Variants of a nanobody against a Nyssorhynchus GSKIP domain-containing protein

The target is a GSKIP domain-containing protein from Nyssorhynchus, possibly just one domain of it. All structures and binding effects here are computed, not measured.

Target sequence: MPNNQGRIEKYHSYCDDDIIDWSTEATAIIEDIAQHIKEATLSKILKPTLSESFMNLTTLEDKRMCIKVSAVGLEVVGDEYDQNEKDRLELKRYETPYALLSDLSPSYINAFGNNLENALKQYLETSSNK

Starting nanobody: QVQLVESGGGLVQPGGSLRLSCAASGFNFNNYAINWVRQPPGKGLEWVSDIGQTGSHKTYVDSVEGRFTIIRDNDKKMVYLQMTSLKTEDTAVYYCAKDLDVYEFDPGDHEGQGTQVTVSS

The two are predicted to dock like this:
């Protein structure tokens, strides 16, 4: 029996319209950052709701975390996989996965900065020579 | 083109074992978690197991925990499902899929045909 048997009911029974599917959004985030991290998966333990979903992430530094994905952005809710600590003393919220990685993964910020700088140099060089 | 091709199914008696294989091509396999799902005869899809990109994080539906083991080999772009202590309720067509949301999985759109496991005395 799938752990997510009620997810089909959730997606169809509560709305006929343009409700954001936060599991689909989390999957898109995982695909966007896959080359910048060691591991990211949807949580199979923390079930999504109409307003949120959960994903697990391991950074290039082997730092593990659980992230809640919702309309307010990405929130680190656990320091291990499948962990939703509702009374965390420090709440970290990010508008994008790239902001999260920039804050929490030094290896990401170093590689991202170099790639962006090289792309901007090439663009500016091409535009200047015109 | 993304392709996941399942194999290794067959007919076994209760208590038997099988190993299912999933061969991946057409995408950067190492970047994706891989899932096994199954469809019992006349029933909807059931999520069975997943394995993270490095193979270190594995999860299972309660009914197969302790009996099934998911394994991946990133060099060969393969995922396996080692099944032991098989029961008649494990009878199903088994599929592997990347980035699974059970709600979005449609066997009709899946590139592989799945692999049939039949557990019968």
């Amino acid at each position: 029996m799938p752990n997510n048997q009620g997810r089909i009911e959730k997606y169809h029974s509560y709305c006929d319209d343009d409700i954001i599917d936060w599991s689909t959004e989390a999957t898109a985030i995982i695909e966007d950052i896959a080359q910048h991290i060691k591991e990211a998966t949807l949580s199979k333990i923390l079930k999504p709701t109409l307003s949120e979903s959960f994903m697990n992430l391991t950074t290039l530094e082997d730092k593990r975390m659980c992230i809640k994905v919702s309309a307010v952005g990405l929130e680190v809710v656990g320091d291990e996989y499948d962990q939703n600590e509702k009374d965390r003393l420090e709440l970290k919220r990010y508008e994008t996965p790239y902001a999260l990685l920039s804050d929490l993964s030094p290896s990401y910020i170093n590689a991202f900065g170099n790639n962006l700088e090289n792309a901007l140099k090439q663009y500016l060089e091409t535009s200047s020579n015109k | 083109q993304v392709q996941l091709v399942e194999s290794g199914g067959g007919l076994v008696q209760p208590g038997g074992s099988l190993r299912l294989s999933c061969a991946a091509s057409g995408f950067n396999f190492n970047n994706y978690a891989i899932n096994w799902v199954r469809q019992p005869p006349g029933k909807g899809l059931e999520w069975v197991s997943d394995i993270g990109q490095t193979g270190s994080h594995k999860t299972y539906v309660d009914s197969v925990e302790g009996r099934f083991t998911i394994i991946r080999d990133n060099d060969k772009k393969m995922v396996y499902l080692q099944m032991t202590s098989l029961k008649t309720e494990d009878t199903a067509v088994y599929y592997c899929a990347k980035d699974l949301d059970v709600y979005e999985f449609d066997p009709g759109d899946h590139e592989g045909q799945g692999t049939q496991v039949t557990v019968s005395s």

Numbering runs sequentially along each chain, without an antibody scheme. Residues belong to the nanobody unless marked as the target's.

The starting design lays its second binding loop, CDR2, against a target strand. Gln53 and Thr54 hydrogen-bond to target Glu39, Gln53 also bonds to the backbone of target Ala40, and His57 rests on target Tyr81. In CDR1, Asn31, Tyr32 and Ala33 meet target Ala34, Glu31 and Thr41, respectively. Target Lys44 lies against framework Trp47 and forms a salt bridge with Asp50. From CDR3, Tyr103 reaches target Tyr11 and His12.

Variant 1. The predicted outcome for Asn31 to Tyr, Thr54 to Ser, His57 to Arg and Val102 to Ile, compared with the start, is a loss. No reliable pose emerges. Tyrosine may crowd target Ala34, or arginine may fit target Tyr81 less well than a ring does, but no mutation can be singled out.

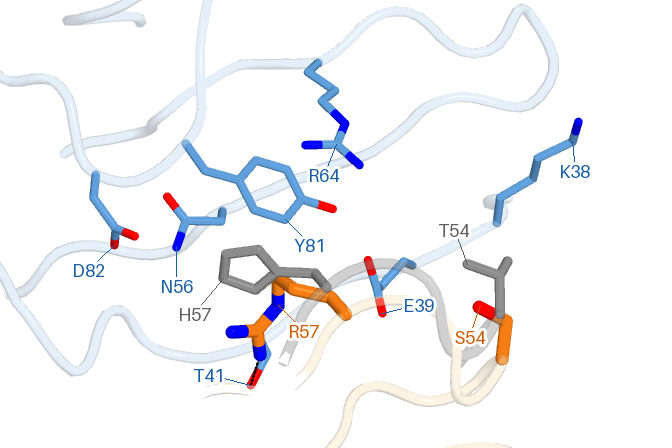
His57 to Arg and Thr54 to Ser near target Glu39, Arg64 and Tyr81, with old side chains gray, new ones orange and target residues blue. Dashes in these pictures mark polar contacts in a single prediction; the text goes by what most predictions agree on, which may be fewer bonds.

Variant 2. The binder with Thr54 to Ser and His57 to Tyr is predicted to be comparable to the start. Ser54 keeps a hydrogen bond to target Glu39 but loses the backbone one. Tyr57 lies against target Tyr81 and Thr41 and bonds to target Asp82, while Tyr103 leaves target Tyr11. Gains and losses may cancel, and neither mutation is kept.

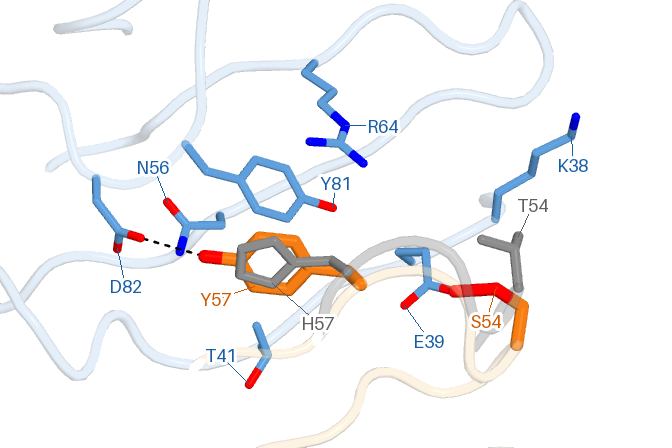
His57 to Tyr and Thr54 to Ser near target Glu39, Thr41, Tyr81 and Asp82.

Variant 3. Asp99 to Tyr is predicted to destabilize the complex. Asp99, at the base of CDR3, only grazes target Thr27, yet with tyrosine the binder cannot be placed reliably. That faint contact does not explain the loss; the position may need a small or acidic side chain.

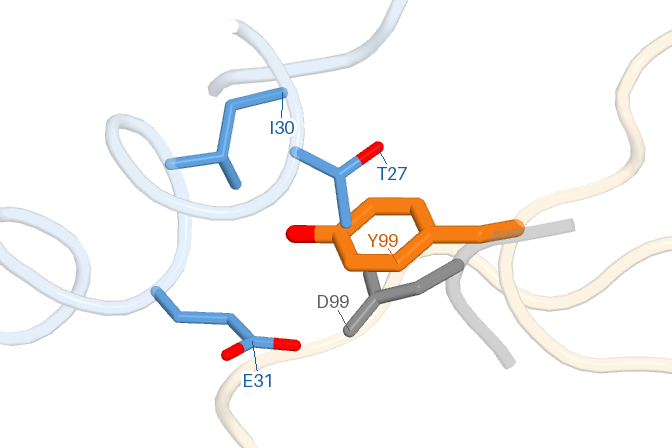
Asp99 to Tyr beside target Thr27, Ile30 and Glu31.

Variant 4. For Asp50 to Tyr, Gln53 to Asn, Thr54 to Arg and Asp99 to Asn, the computed result against the start is a loss. The pose is uncertain. Removing the charge that pairs with target Lys44 could be responsible, as could disturbing the bonds to target Glu39 and Ala40. The start remains the best design so far.

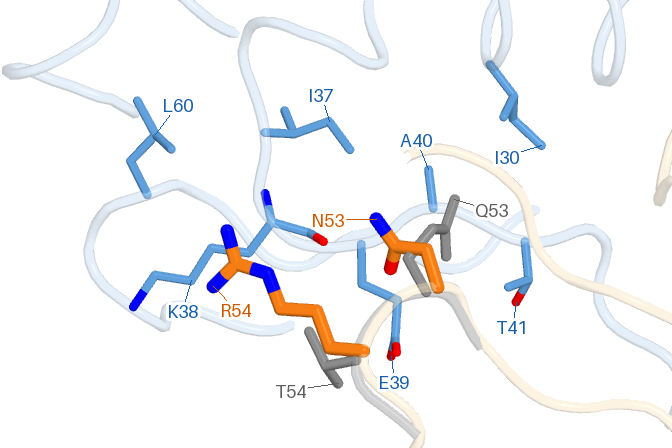
Thr54 to Arg and Gln53 to Asn, overlaid on the earlier pose near target Lys38, Glu39 and Ala40.

Variant 5. The binder with Leu100 to Gly is predicted to be a far stronger hit than the start. Leucine has no steady target contact, and glycine only brushes target Thr27 and Leu42. However, the pose shifts, and Tyr103 trades target Tyr11 for target Lys44. Glycine's small size and backbone freedom probably let CDR3 settle more favorably. The mutation is carried forward.

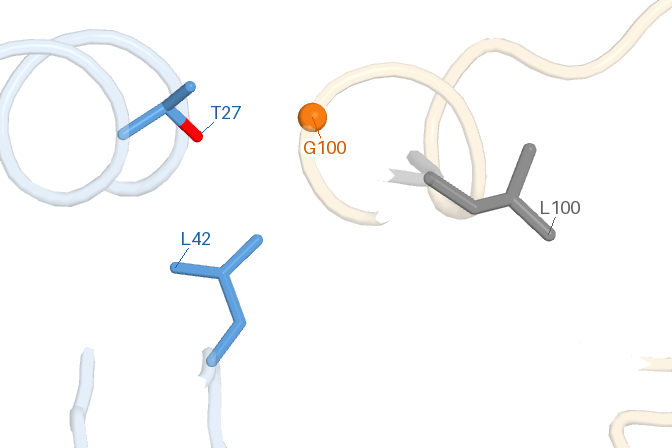
Leu100 to Gly beside target Thr27 and Leu42.

Variant 6. Gly52 to Thr with Ser56 to Tyr stabilizes the modelled complex further. Where glycine scarcely reaches target Glu39 and Thr41, threonine fits against both and hydrogen-bonds to the glutamate. Position 56 only skims that glutamate before and after. As the pose shifts, Thr54 settles against target Glu39, His57 against target Arg64 and Asp99 against target Thr41, while Asn31 leaves target Ala34. The contacts suggest a role for Thr52, but its effect is not isolated. Both mutations are kept.

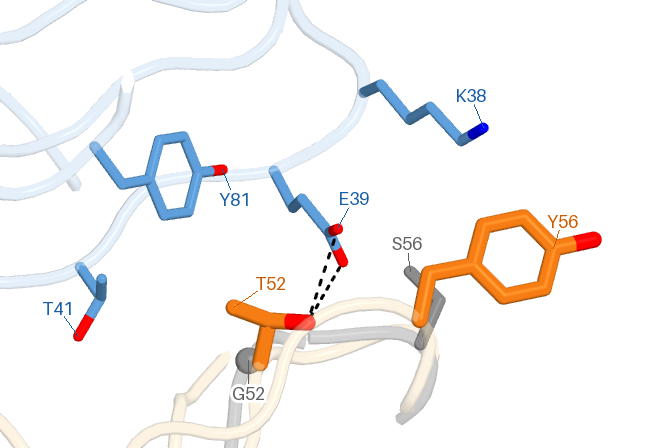
Gly52 to Thr and Ser56 to Tyr near target Glu39, Thr41 and Tyr81.

Variant 7. The predicted outcome for Tyr32 to Ala and His57 to Phe, against the best design so far, is a large loss. Alanine gives up tyrosine's packing and hydrogen bond with target Glu31. The binder adopts a different pose, with position 57 moving from target Arg64 and Tyr81 to target Ile30, Ala34, Ile37, Lys38 and Glu39. Either original ring may help hold the earlier orientation.

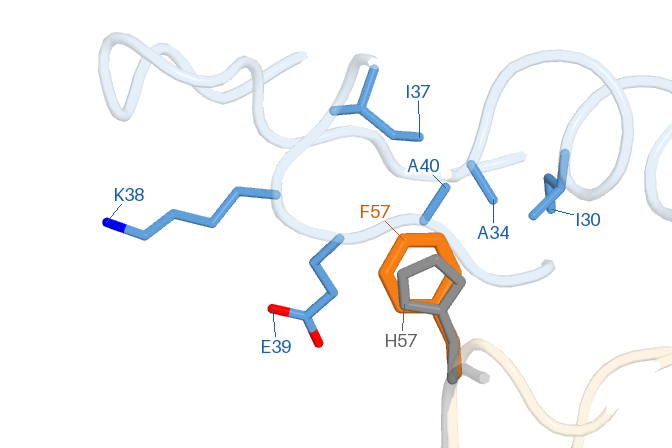
His57 to Phe near target Ile30, Ala34 and Ile37, with the old binder overlaid on the new pose.

Variant 8. With Ala33 to His and Pro107 to Arg, the binder is expected to be far weaker than the best design so far. It has no dependable pose. Ala33 sits against target Thr41, where a ring may not fit. Pro107 makes no lasting target contact but could shape CDR3.

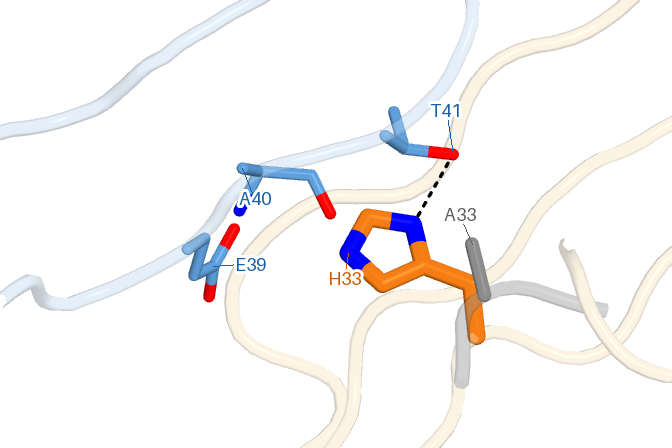
Ala33 to His beside target Glu39, Ala40 and Thr41.

Variant 9. Ala33 to His with Asn35 to Glu greatly destabilizes the modelled complex. Asn35 hydrogen-bonds to target Lys44 in the best design so far. Glutamate could in principle pair with that lysine, but no convincing pose results. Crowding of target Thr41 by His33 would fit this variant and the previous one, although neither tests it alone.

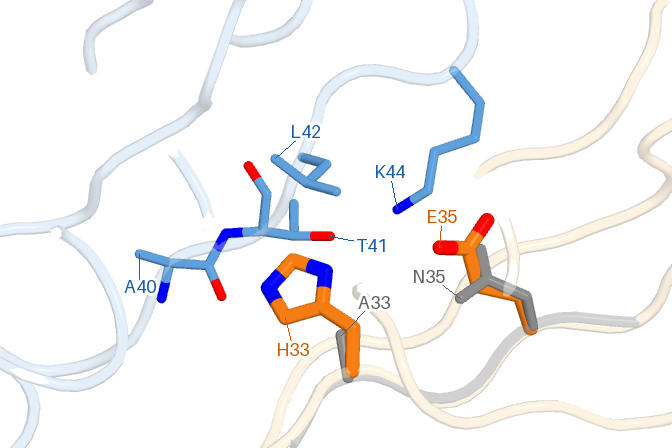
Asn35 to Glu and Ala33 to His, overlaid on the earlier pose near target Thr41 and Lys44.

Variant 10. The computed result for His57 to Leu, relative to the best design so far, is a large loss. Histidine lies against target Arg64 and Tyr81, whereas leucine leaves the pose unresolved. A flat, polar ring probably suits these flat neighbors better than a branched aliphatic group, consistent with tyrosine being tolerated in variant 2.

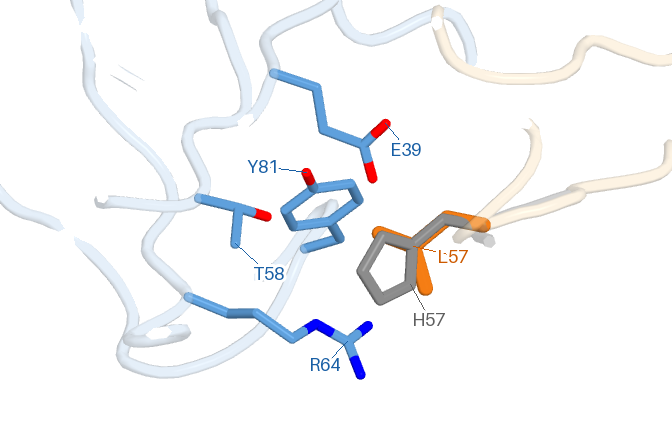
His57 to Leu, overlaid on the earlier pose near target Arg64 and Tyr81.

Variant 11. The binder with Asp101 to Ser, Phe105 to Glu, Asp106 to Asn and Gly108 to Ser is predicted to be a far weaker hit than the best design so far. Its placement is uncertain. None of the replaced residues steadily touches the target, so contacts offer no explanation; CDR3 may change shape.

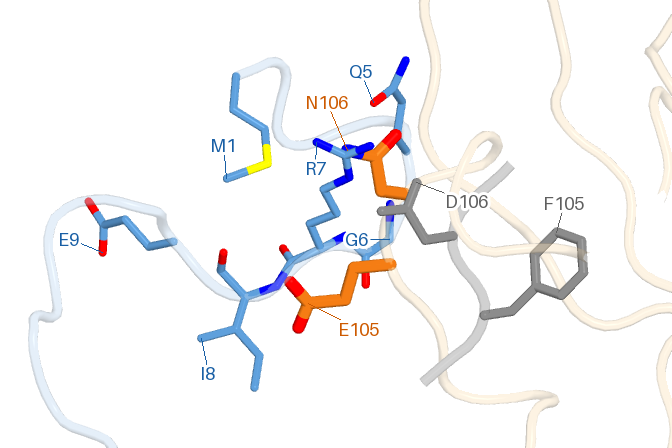
Asp106 to Asn and Phe105 to Glu, overlaid on the earlier pose near target Gln5, Arg7 and Ile8.

Variant 12. Together, Tyr32 to Glu, Ala33 to Leu, Asp99 to Ser and Asp106 to Gly are predicted to destabilize the complex severely. No reliable pose remains. In the best design so far, Asp99 touches target Thr41 and Leu42, bonds to the latter's backbone and forms a salt bridge with target Lys44. Serine lacks that charge. Glu32 may also repel target Glu31, and Leu33 may crowd target Thr41.

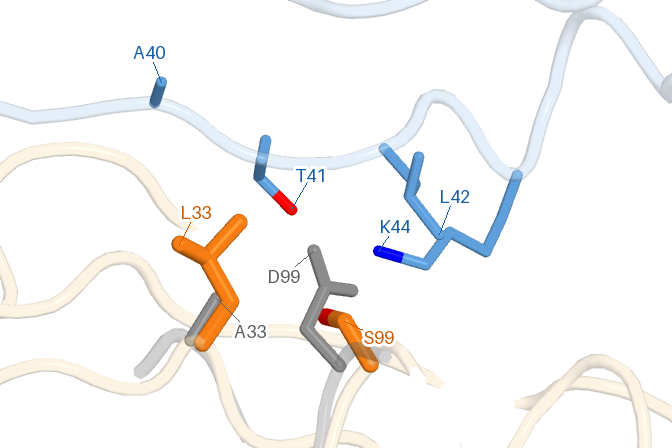
Asp99 to Ser and Ala33 to Leu, overlaid on the earlier pose near target Thr41, Leu42 and Lys44.

Variant 13. The predicted outcome for Tyr56 to Ser, Glu104 to Ala, Asp106 to Asn and Gly108 to Ala, against the best design so far, is a gain. The restored Ser56 hydrogen-bonds to target Glu39, which tyrosine only grazes, and Thr54 gains contact with target Lys38. Ala104 gives up a hydrogen bond to target Thr24 but removes a negative charge near target Asp21, plausibly easing repulsion. Positions 106 and 108 have no steady target contact either way. Credit cannot be divided, and all four mutations are carried forward.

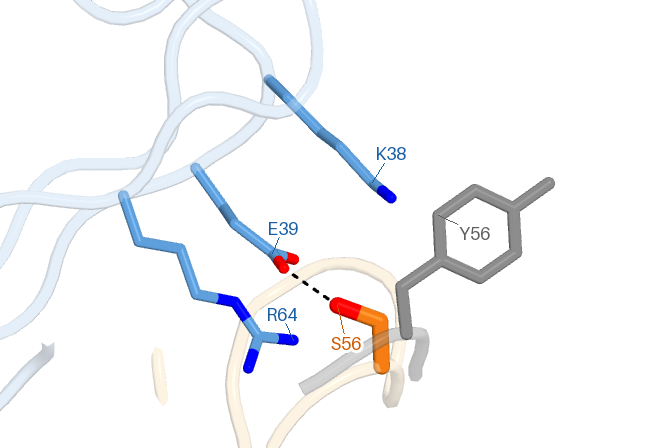
Tyr56 to Ser near target Lys38, Glu39 and Arg64.

Variant 14. With Asp50 to Leu and Asp99 to Met, the binder is expected to be far weaker than the best design so far. Both aspartates form salt bridges with target Lys44, and their hydrophobic replacements yield no trustworthy pose. The lysine's charge is probably left without adequate partners.

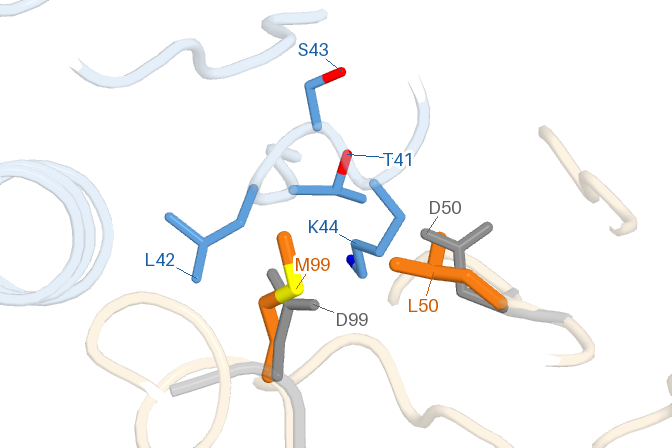
Asp99 to Met and Asp50 to Leu, overlaid on the earlier pose near target Leu42 and Lys44.

Variant 15. Asn35 to Val, Thr54 to Met, Ser56 to Asn and Tyr103 to Val greatly destabilize the modelled complex. Beforehand, Asn35 bonds to target Lys44, and Thr54 and Ser56 to target Glu39. Tyr103 nestles against target Ser23, Leu42 and Pro48 and bonds to the backbone of target Ser43. The variant cannot be placed with confidence, perhaps because valine and methionine lack the polar groups they replace.

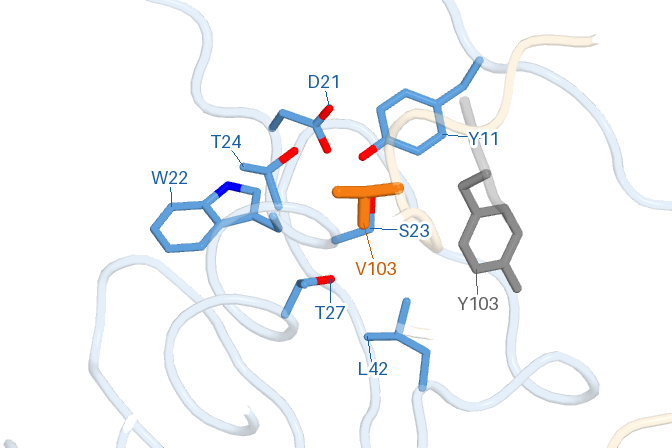
Tyr103 to Val, overlaid on the earlier pose near target Ser23, Thr27 and Leu42.

Variant 16. For Thr52 to His, Gln53 to Arg, Ser56 to Glu and Tyr103 to Asp, the computed result against the best design so far is a large loss. The first three replace residues gathered around target Glu39 with larger ones, including an acid that may repel it. Asp103 removes the ring resting on target Leu42 and Pro48. Without a reliable pose, these explanations remain tentative.

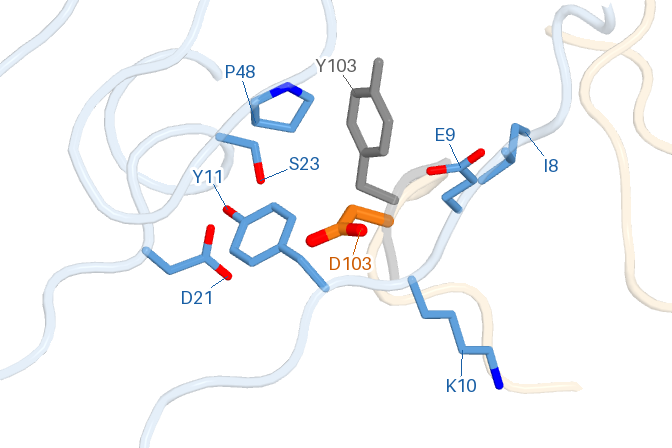
Tyr103 to Asp, overlaid on the earlier pose near target Asp21, Ser23 and Pro48.

The best design overall is variant 13, predicted to bind far better than the start. It carries Gly52 to Thr, Leu100 to Gly, Glu104 to Ala, Asp106 to Asn and Gly108 to Ala, with position 56 back at serine.

Final sequence: QVQLVESGGGLVQPGGSLRLSCAASGFNFNNYAINWVRQPPGKGLEWVSDITQTGSHKTYVDSVEGRFTIIRDNDKKMVYLQMTSLKTEDTAVYYCAKDGDVYAFNPADHEGQGTQVTVSS

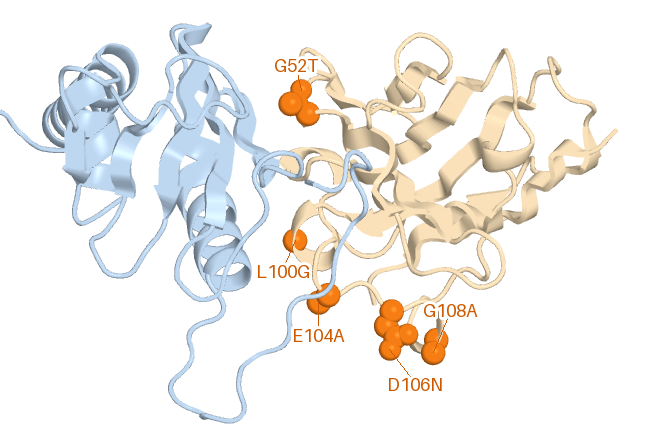
The whole final complex, with the target pale blue, the binder pale orange and side chains that differ from the start as orange spheres.

The predictions favor a binder that surrounds target Glu39 and Lys44 with suitable partners. The glutamate takes small hydroxyl side chains at 52, 54 and 56, while Gln53 bonds to the adjacent target backbone. The lysine takes aspartates at 50 and 99, a hydrogen bond from Asn35, and packing from Trp47 and Val102.

Around these, the favored design places polar rings: Tyr32 on target Glu31, His57 on target Arg64 and Tyr81, and Tyr103 on target Ser23, Leu42 and Pro48. It keeps Ala33 small against target Thr41 and has glycine at 100, the only isolated mutation with a predicted gain.

Single mutations argue against leucine at 57 or 100 and tyrosine at 99. With less certainty, the combined variants argue against bulk at 33 or around target Glu39, hydrophobic replacements for the partners of target Lys44, and acids facing the target's own acidic residues.